# Design review: an antibody Fv against a Bacillaceae biotin-requiring enzyme

The target is a biotin-requiring enzyme from Bacillaceae, or possibly one domain of it: MFQKIHEVSSFEQGKIAEVYVKPLEYVYEWEPLFTIQTENGSLAKVHVGASGIIKDIHVTAGETIKADTVLAVIEDDLKLSGSD

Starting Fv, numbered sequentially along each chain: VH: QVQLPESGPRLVKPSETLSLTCSVSGESSSSVSYLWTWIRQHPGKGLEWIGNILDSGSTHYSPSLKTRLTISIDTSKNQFYLRLNSATAADTAVYYCARYPLYSSDLLYVDFQRVVWGQGTTVTVSS VL: DIVMTQSPLSLPVTPGEPASISCRSSQSDPNDKLSKFLDWYLQKPGQSPQLLIYLLSVRASGVPDRFSGSGSGTYFTLKISRVEAEDVGVYYCMQDYRMPYTFGQGTKVEIK

Predicted starting complex, target first:
Amino acid sequence: MFQKIHEVSSFEQGKIAEVYVKPLEYVYEWEPLFTIQTENGSLAKVHVGASGIIKDIHVTAGETIKADTVLAVIEDDLKLSGSD
Amino acid sequence: QVQLPESGPRLVKPSETLSLTCSVSGESSSSVSYLWTWIRQHPGKGLEWIGNILDSGSTHYSPSLKTRLTISIDTSKNQFYLRLNSATAADTAVYYCARYPLYSSDLLYVDFQRVVWGQGTTVTVSS
Amino acid sequence: DIVMTQSPLSLPVTPGEPASISCRSSQSDPNDKLSKFLDWYLQKPGQSPQLLIYLLSVRASGVPDRFSGSGSGTYFTLKISRVEAEDVGVYYCMQDYRMPYTFGQGTKVEIK
Repeated sequence: MFQKIHEVSSFEQGKIAEVYVKPLEYVYEWEPLFTIQTENGSLAKVHVGASGIIKDIHVTAGETIKADTVLAVIEDDLKLSGSD
Repeated sequence: QVQLPESGPRLVKPSETLSLTCSVSGESSSSVSYLWTWIRQHPGKGLEWIGNILDSGSTHYSPSLKTRLTISIDTSKNQFYLRLNSATAADTAVYYCARYPLYSSDLLYVDFQRVVWGQGTTVTVSS
Repeated sequence: DIVMTQSPLSLPVTPGEPASISCRSSQSDPNDKLSKFLDWYLQKPGQSPQLLIYLLSVRASGVPDRFSGSGSGTYFTLKISRVEAEDVGVYYCMQDYRMPYTFGQGTKVEIK
């Protein structure tokens, strides 16, 4: 079975505000995964442009992260972007 | 002082195609990607999300409009477009474009506080 | 589609008094996720919509603390603790949890 694994990594330094997903949960394209409090105090919502199964969550609410911190691992179900 | 002026014909006849352009002014070239959004406001009813496009060309359309709707982008012109075929009176609305900063092509960080809305353009669909 | 229903649709107010606007969703989520992605917008007369509250209860930059958002399940509330004349306009709730993103019908707030 061929599967595509996405590591969802942070683009920006900050602090995990909330985690909305759990291991083994199916997520739809553009479903929000986390919120991150940026250094300026604003909140940003984190999405991924793929759908599939959450394989692992590497962070918890309150955790400080930096750029390139892996937040989650998603097994892509290989559906085409923009199909719905 | 970035602005998103919307432009296009203000009067569209029924069955014709409604076409709008959103341009960016007040900004030099940017290394940040964006989530580009069309929203419309019906007389006396309110706001309706139409759809999104990323700089990559990936789109999401409202299911109620999907069969008539095309959203596209020309990154070389810094313009993004709305086409709605087979217009009816129900498409009469103020049309807004908006954009949200999007950080990284692999992650889709949407920064709500840095959203920029256009001023809106009124389109009337009438004989 | 998740339908957002606001109440009241028209809200005459007296400056200095509190005001409350409710918003209901047609669907819920087992983990109460929808409530976490509820936003409120204000459209002042002649202006584009502006963000007031996002992520249920977080005030956008520059929004006075007299505005507060709350809720859970399918029922959400925007409160204004002491209405001011500048608060007139149309208030919209919106869910951006699941596409298609949907707005309430709007609540027009105006001075009595």

All structures and effects here come from comparing computed models, and none has been measured.

## The heavy-chain CDR3 along the target strand

Candidate 1 is heavy-chain V32S+Y109W. V32 makes no lasting target contact, while Y109 lies against target F11, I36, A44 and V46. With these mutations, predicted affinity rises sharply, and this becomes the current lead.

S32 also stays clear of the target. The pose changes: W109 meets target W30 and takes over the backbone hydrogen bond to target H47 from heavy-chain L108. Heavy-chain S58, L102 and S105 gain contacts with target E29, W30 and F11, respectively. This new register, the alignment of loop against strand, may explain the gain, though neither mutation is tested alone.

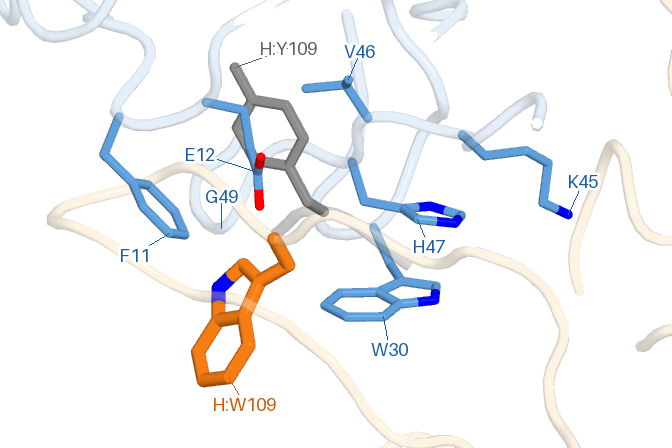
Heavy-chain Y109W near target F11, W30 and H47, with the old side chain gray, the new one orange and target residues blue. Each close-up shows one of several predicted models, with close polar atoms joined by dashes; only those that persist from model to model count as bonds in the text.

Candidate 2 is heavy-chain W109Y+V110I. W109 contacts target W30 and H47, while V110 only grazes target A44, K45 and V46. Once mutated, the Fv is predicted to bind much more loosely than the current lead. Y109 returns to target I36, A44 and V46, and I110 pairs with the target K45 backbone, suggesting a slide back to the starting register.

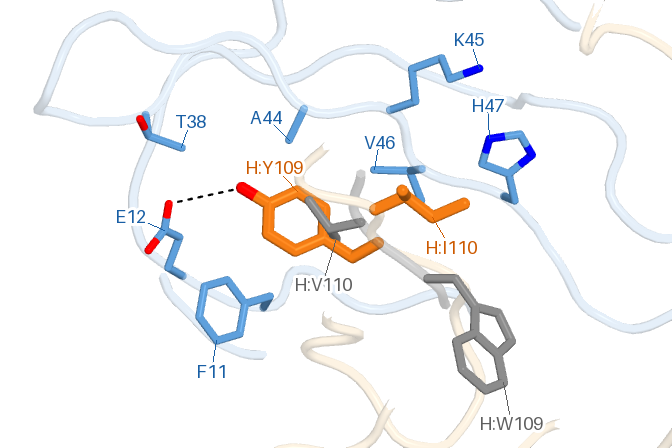
Heavy-chain W109Y+V110I beside target A44, K45, V46 and H47.

Candidate 3 combines heavy-chain S58L+H60R+D111Y with light-chain R98Y. The original residues contact target E29, W30, the K45 backbone and Y28, respectively. Modelled engagement of the target wanes. Y111 keeps the backbone bond and adds packing, but L58 cannot replace the serine's hydrogen bond and Y98 leaves the target. Those losses may outweigh the added aromatic contact.

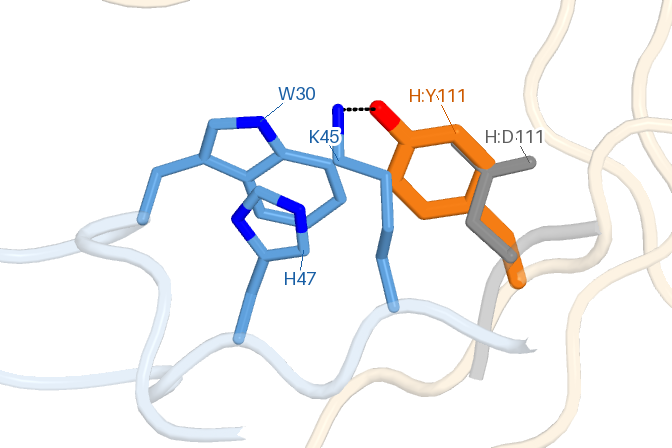
Heavy-chain D111Y with target W30, K45 and H47.

Candidate 4 joins heavy-chain V110F to light-chain Y54K+V58P+Y101F. Y54 hydrogen-bonds to the target L43 backbone, and the other three touch the target only lightly. The mutations severely compromise predicted affinity. No reliable pose emerges, so contacts cannot explain the loss.

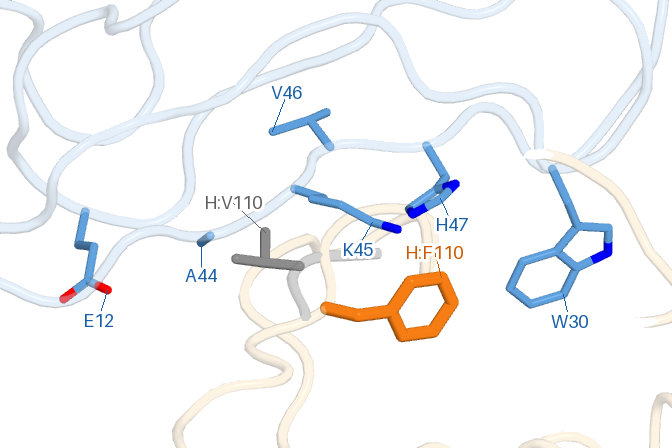
Heavy-chain V110F with target A44, K45 and V46.

## The heavy-chain loops around target W30 and V8

Candidate 5 is heavy-chain H60K+L107F+W109Y+Q113K. H60 and W109 rest on target W30, L107 contacts target H6, G49 and A50, and Q113 brushes target K45. In the model, this set seems to diminish affinity greatly. K60 forms a salt bridge with target E29, but heavy-chain L108 reclaims the bond to target H47. The slipped register probably costs more than the charge pair supplies.

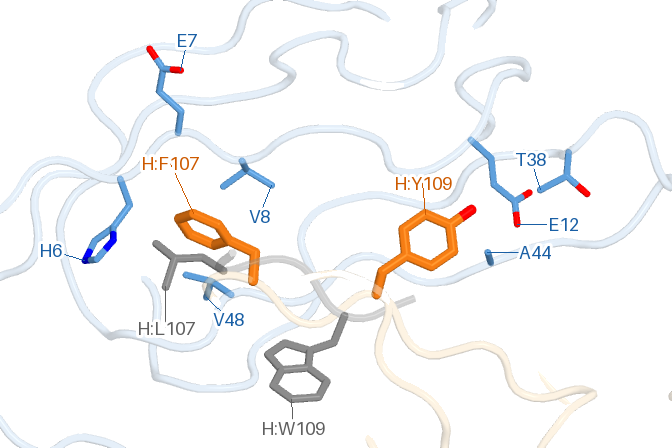
Heavy-chain L107F+W109Y near target H6, V8, E12 and A44.

Candidate 6 is heavy-chain L35M+S105D. L35 sits against target W30 and S105 against target F11. With this pair, computed affinity falls steeply. M35 retains its contact, but D105 disengages as the pose moves. A carboxylate may be poorly suited to the hydrophobic target F11 and its acidic neighbour E12.

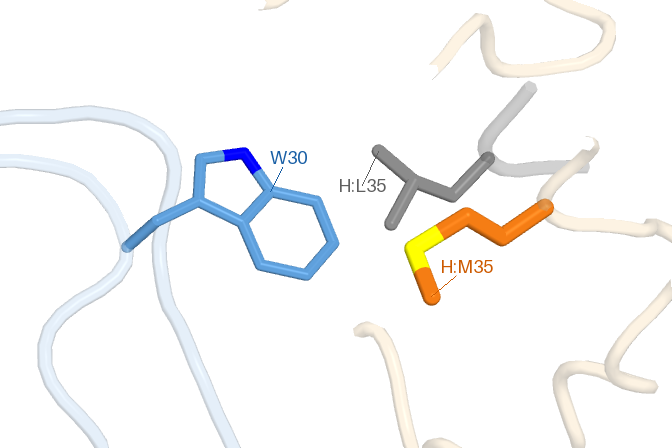
Heavy-chain L35M beside target W30.

Candidate 7 combines heavy-chain H60N+L107F+W109Y with light-chain K36S. H60 touches target W30, L107 and W109 pair with the target backbone at G49 and H47, and K36 forms a salt bridge with target E18. Once these are replaced, the Fv is expected to bind far more loosely. Both residues lose their backbone bonds, the salt bridge disappears, and N60 only skims target W30. Slippage is again a plausible cause.

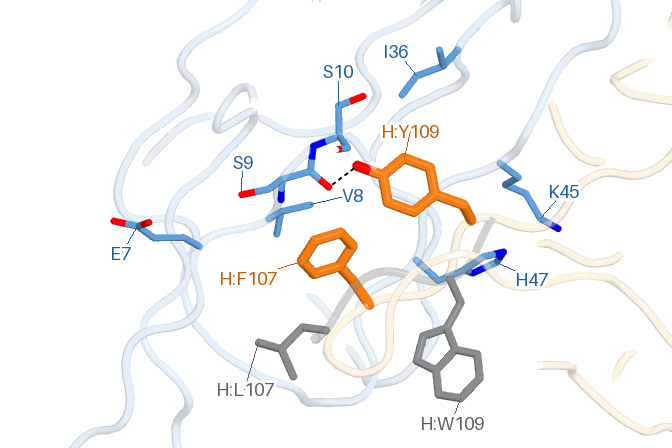
Heavy-chain L107F+W109Y among target E7, V8, I36 and H47.

Candidate 8 carries heavy-chain H60N+L107D and light-chain L55I+D96E. H60 meets target W30, L107 meets target H6, G49 and A50, and both light-chain residues contact target K45. Predicted engagement weakens markedly. In an altered pose, D107 hydrogen-bonds to target H6 and S9 but abandons G49, and E96 lacks the aspartate's salt bridge. Conserving a charge apparently need not conserve its geometry.

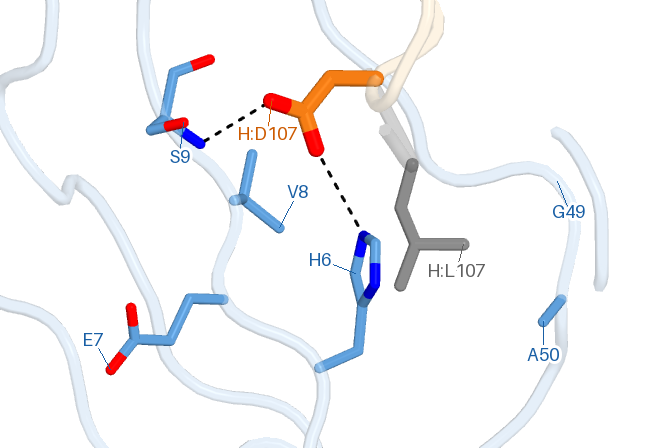
Heavy-chain L107D near target H6, V8, S9 and G49.

Candidate 9 is heavy-chain W36S+L107G. W36 has no stable target contact, whereas L107 holds the loop against target H6, G49 and A50. The mutations heavily compromise computed affinity. G107 makes only glancing contacts. Glycine removes packing and probably loosens the loop, while losing the tryptophan could disturb the antibody's own structure.

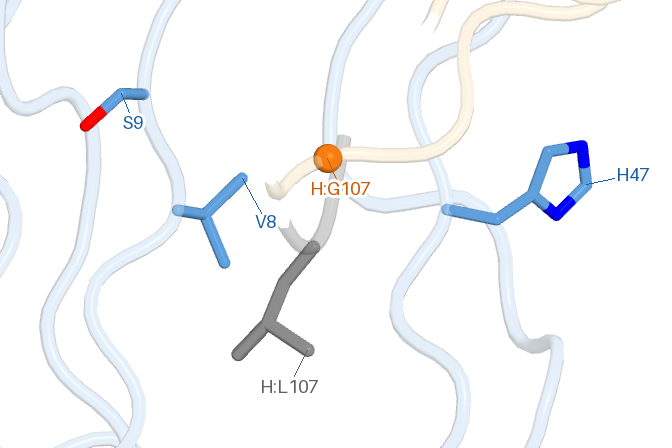
Heavy-chain L107G near target V8, S9 and H47, with the old binder laid onto the new pose.

## The heavy-chain CDR3 at target F11 and E12

Candidate 10 is heavy-chain Y103R+W109Y+V110I+R114E. Y103 lies on target F11, W109 contacts target W30 and H47, V110 grazes the target strand, and R114 has no regular target partner. The combination seems to enhance predicted affinity greatly and becomes the current lead, with heavy-chain S32 carried forward.

R103 keeps target F11 and adds a salt bridge to E12. Y109 preserves the bond to target H47, and I110 packs against target F11, E12 and I36. Since W109Y+V110I fares badly in candidate 2, the difference lies with Y103R+R114E. The salt bridge plausibly holds the register in which isoleucine fits, although E114 may contribute indirectly.

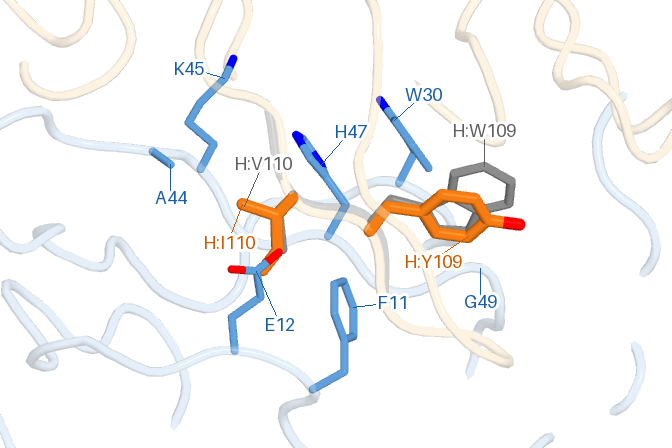
Heavy-chain W109Y+V110I with target F11, E12, W30 and H47.

Candidate 11 is heavy-chain H60N+L108E. H60 borders target W30, and L108 nestles among target V8, F11, V46 and L71. With these changes, predicted affinity drops far below that of the current lead. The model gives no trustworthy pose, though burying a charge in that hydrophobic patch is a likely penalty.

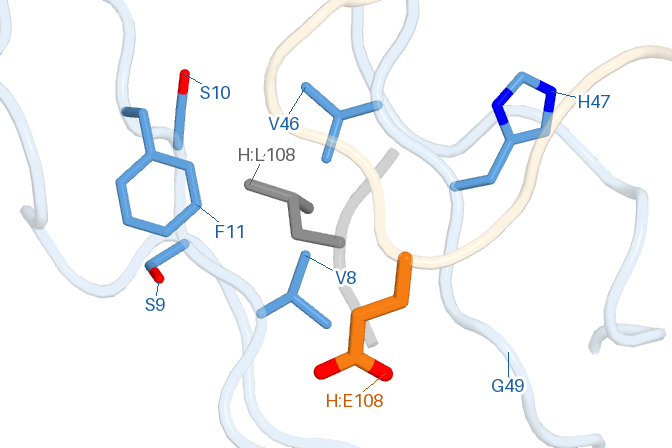
Heavy-chain L108E with target V8, F11 and V46.

Candidate 12 pairs heavy-chain S105Y+L108M+I110F with light-chain Y54S. All three heavy-chain residues touch target F11, and Y54 bonds to the target L43 backbone. So modified, the Fv is predicted to bind much less tightly. Y105 and S54 lose contact, while M108 and F110 move to target W30 and H47. The longer or bulkier side chains may not fit together around target F11.

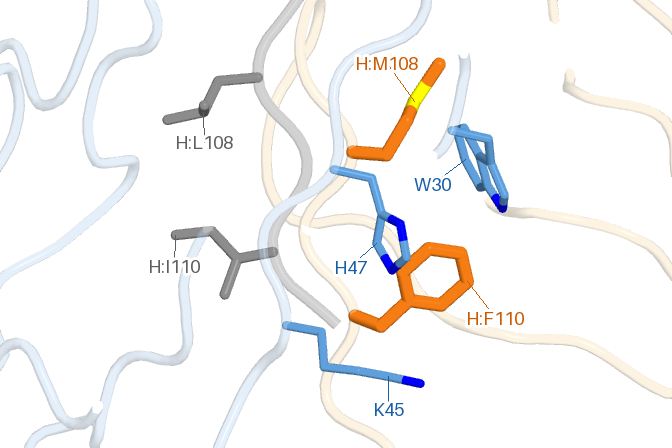
Heavy-chain L108M+I110F near target W30, K45 and H47, with the old binder overlaid on the new pose.

Candidate 13 is heavy-chain S32V+H60K+R103Y+I110V. S32 has no steady contact, H60 touches target W30, and R103 and I110 share target F11 and E12. Computed engagement wanes sharply. K60 pairs with target E29, but Y103 retains only target F11, and V110 bonds to the target K45 backbone as it does at the start. Losing the hold on target E12 probably contributes.

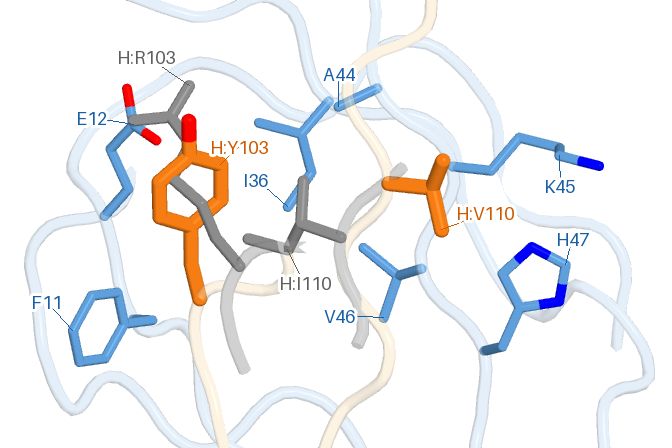
Heavy-chain R103Y+I110V near target F11, E12, I36 and K45.

## The light-chain contacts and the heavy-chain loops

Candidate 14 combines heavy-chain S104V with light-chain L55D. S104 brushes target F11, and L55 covers target T35, L43 and K45. The mutations compromise predicted affinity. V104 remains peripheral, while D55 trades the leucine's packing for a salt bridge with target K45. This surface appears to favor nonpolar cover over another charge pair.

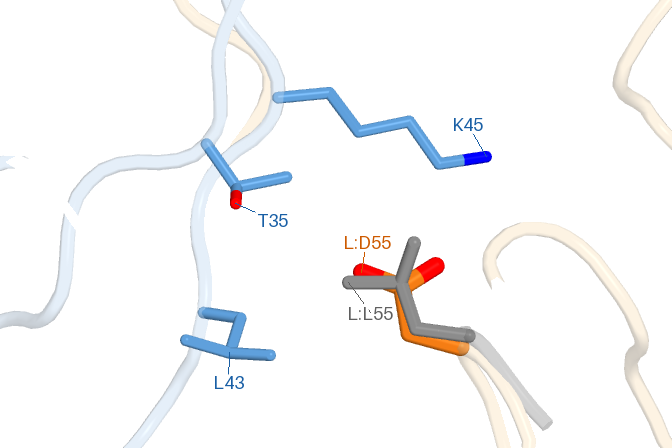
Light-chain L55D beside target T35, L43 and K45.

Candidate 15 is heavy-chain T59N+L107S. The T59 backbone bonds to target S81 and G82, and L107 contacts target H6 and G49. The pair seems to diminish modelled affinity substantially. Both replacements make only faint contact, and heavy-chain L108 loses target F11 and L71. As with glycine and aspartate, serine at 107 may fail to seat this part of the loop.

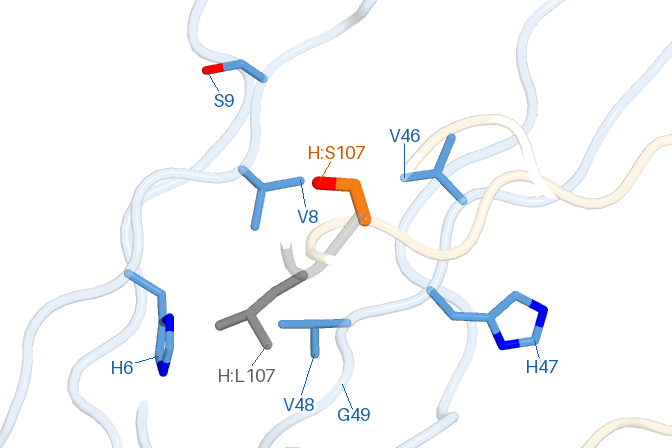
Heavy-chain L107S among target H6, V8, H47 and G49.

Candidate 16 carries heavy-chain R103N and light-chain Y101M. R103 contacts target F11 and E12, while Y101 skims target W30. With these mutations, expected affinity falls a long way. N103 keeps target F11 but loses the salt bridge. The pose moves, and M101 settles on target W30 as heavy-chain L54 and H60 leave it. This fits an anchoring role for arginine without isolating it.

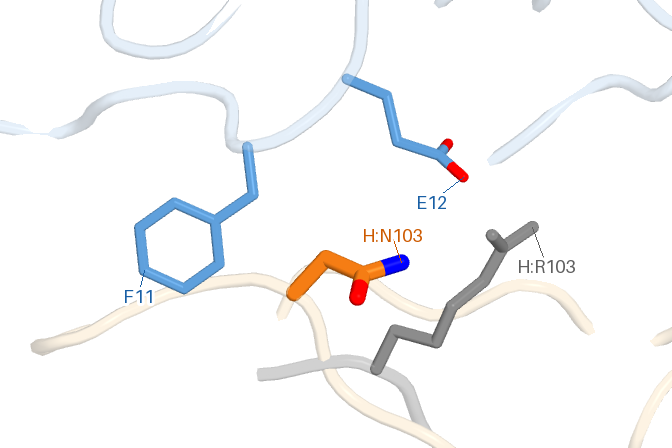
Heavy-chain R103N beside target F11 and E12.

Candidate 17 joins heavy-chain S105D+F112R to light-chain Y54N+Y101G. S105 touches target F11, F112 covers target T38 and A44, Y54 bonds to target L43, and Y101 grazes target W30. With all four replaced, the Fv is predicted to bind far more weakly. D105 and N54 keep their partners in a shifted pose, but G101 has none, and R112 approaches target K45. Charge repulsion and lost aromatic packing are likely contributors.

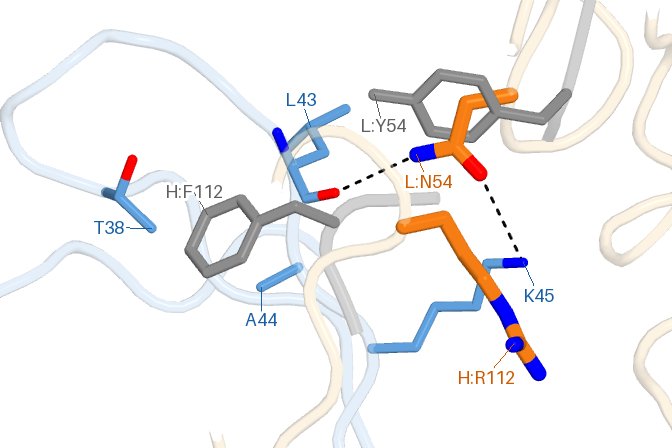
Heavy-chain F112R and light-chain Y54N with target T38, L43, A44 and K45.

Candidate 18 is heavy-chain H60N+R103Y+L107F+Q113G. The original residues contact target W30, E12, G49 and K45, respectively. Modelled engagement declines steeply. N60 keeps target W30, but the other three contacts vanish, and F107 moves to target E7 and V8. Heavy-chain L108 again pairs with target H47, suggesting a return to the starting register.

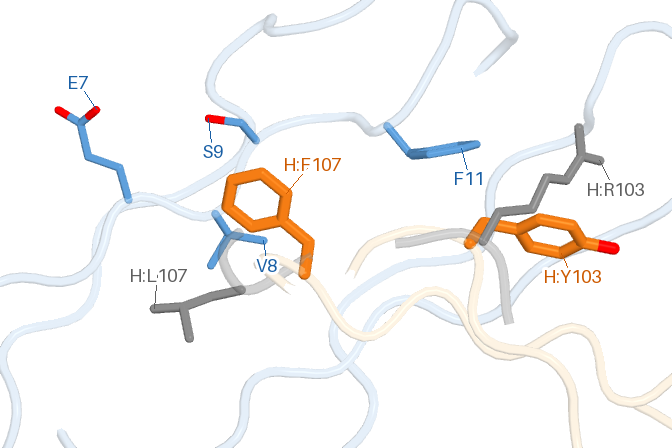
Heavy-chain R103Y+L107F near target E7, V8 and F11, with the old binder superimposed on the new pose.

## The whole interface

Candidate 10 is the best design overall, with predicted binding far stronger than at the start and a confidently modelled interface. Its net mutations are heavy-chain V32S+Y103R+V110I+R114E, since position 109 returns to tyrosine.

Its sequence: VH: QVQLPESGPRLVKPSETLSLTCSVSGESSSSSSYLWTWIRQHPGKGLEWIGNILDSGSTHYSPSLKTRLTISIDTSKNQFYLRLNSATAADTAVYYCARYPLRSSDLLYIDFQEVVWGQGTTVTVSS VL: DIVMTQSPLSLPVTPGEPASISCRSSQSDPNDKLSKFLDWYLQKPGQSPQLLIYLLSVRASGVPDRFSGSGSGTYFTLKISRVEAEDVGVYYCMQDYRMPYTFGQGTKVEIK

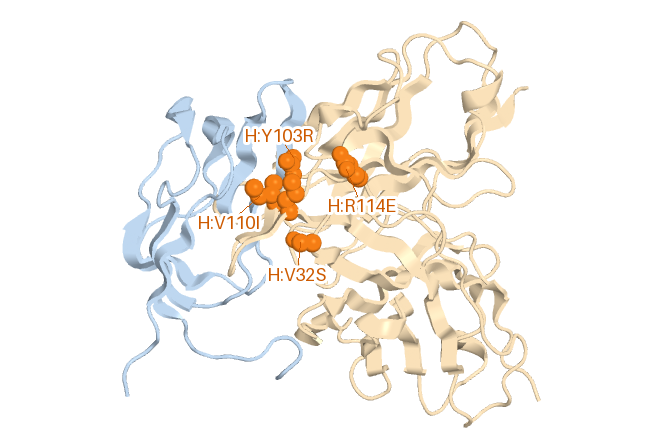
The final complex, with the target pale blue, the binder pale orange and side chains that differ from the start as orange spheres.

The predictions favor a heavy-chain CDR3 whose positions 107, 109 and 111 pair with the target backbone at G49, H47 and K45. Along that loop they favor arginine at 103 for target E12, a small serine at 105, leucines at 107 and 108, and an aromatic residue at 109 against target W30. Isoleucine at 110 suits target F11 and I36 when the register holds, and phenylalanine at 112 covers target T38 and A44.

Around the loop, the preferred model keeps heavy-chain L35, L54, H60 and L102 against target W30, with hydrogen bonds from heavy-chain S58 and T59. Light-chain K33, K36 and D96 complement target E25, E18 and K45, while light-chain Y54 and L55 hold target L43.

The predictions disfavor small, polar or aromatic replacements at heavy-chain 107, acids at heavy-chain 105 and 108 or light-chain 55, and positive charge at heavy-chain 112. These preferences are inferred from grouped mutations, but the pattern recurs: a new local contact is a poor trade when the loop slips out of register.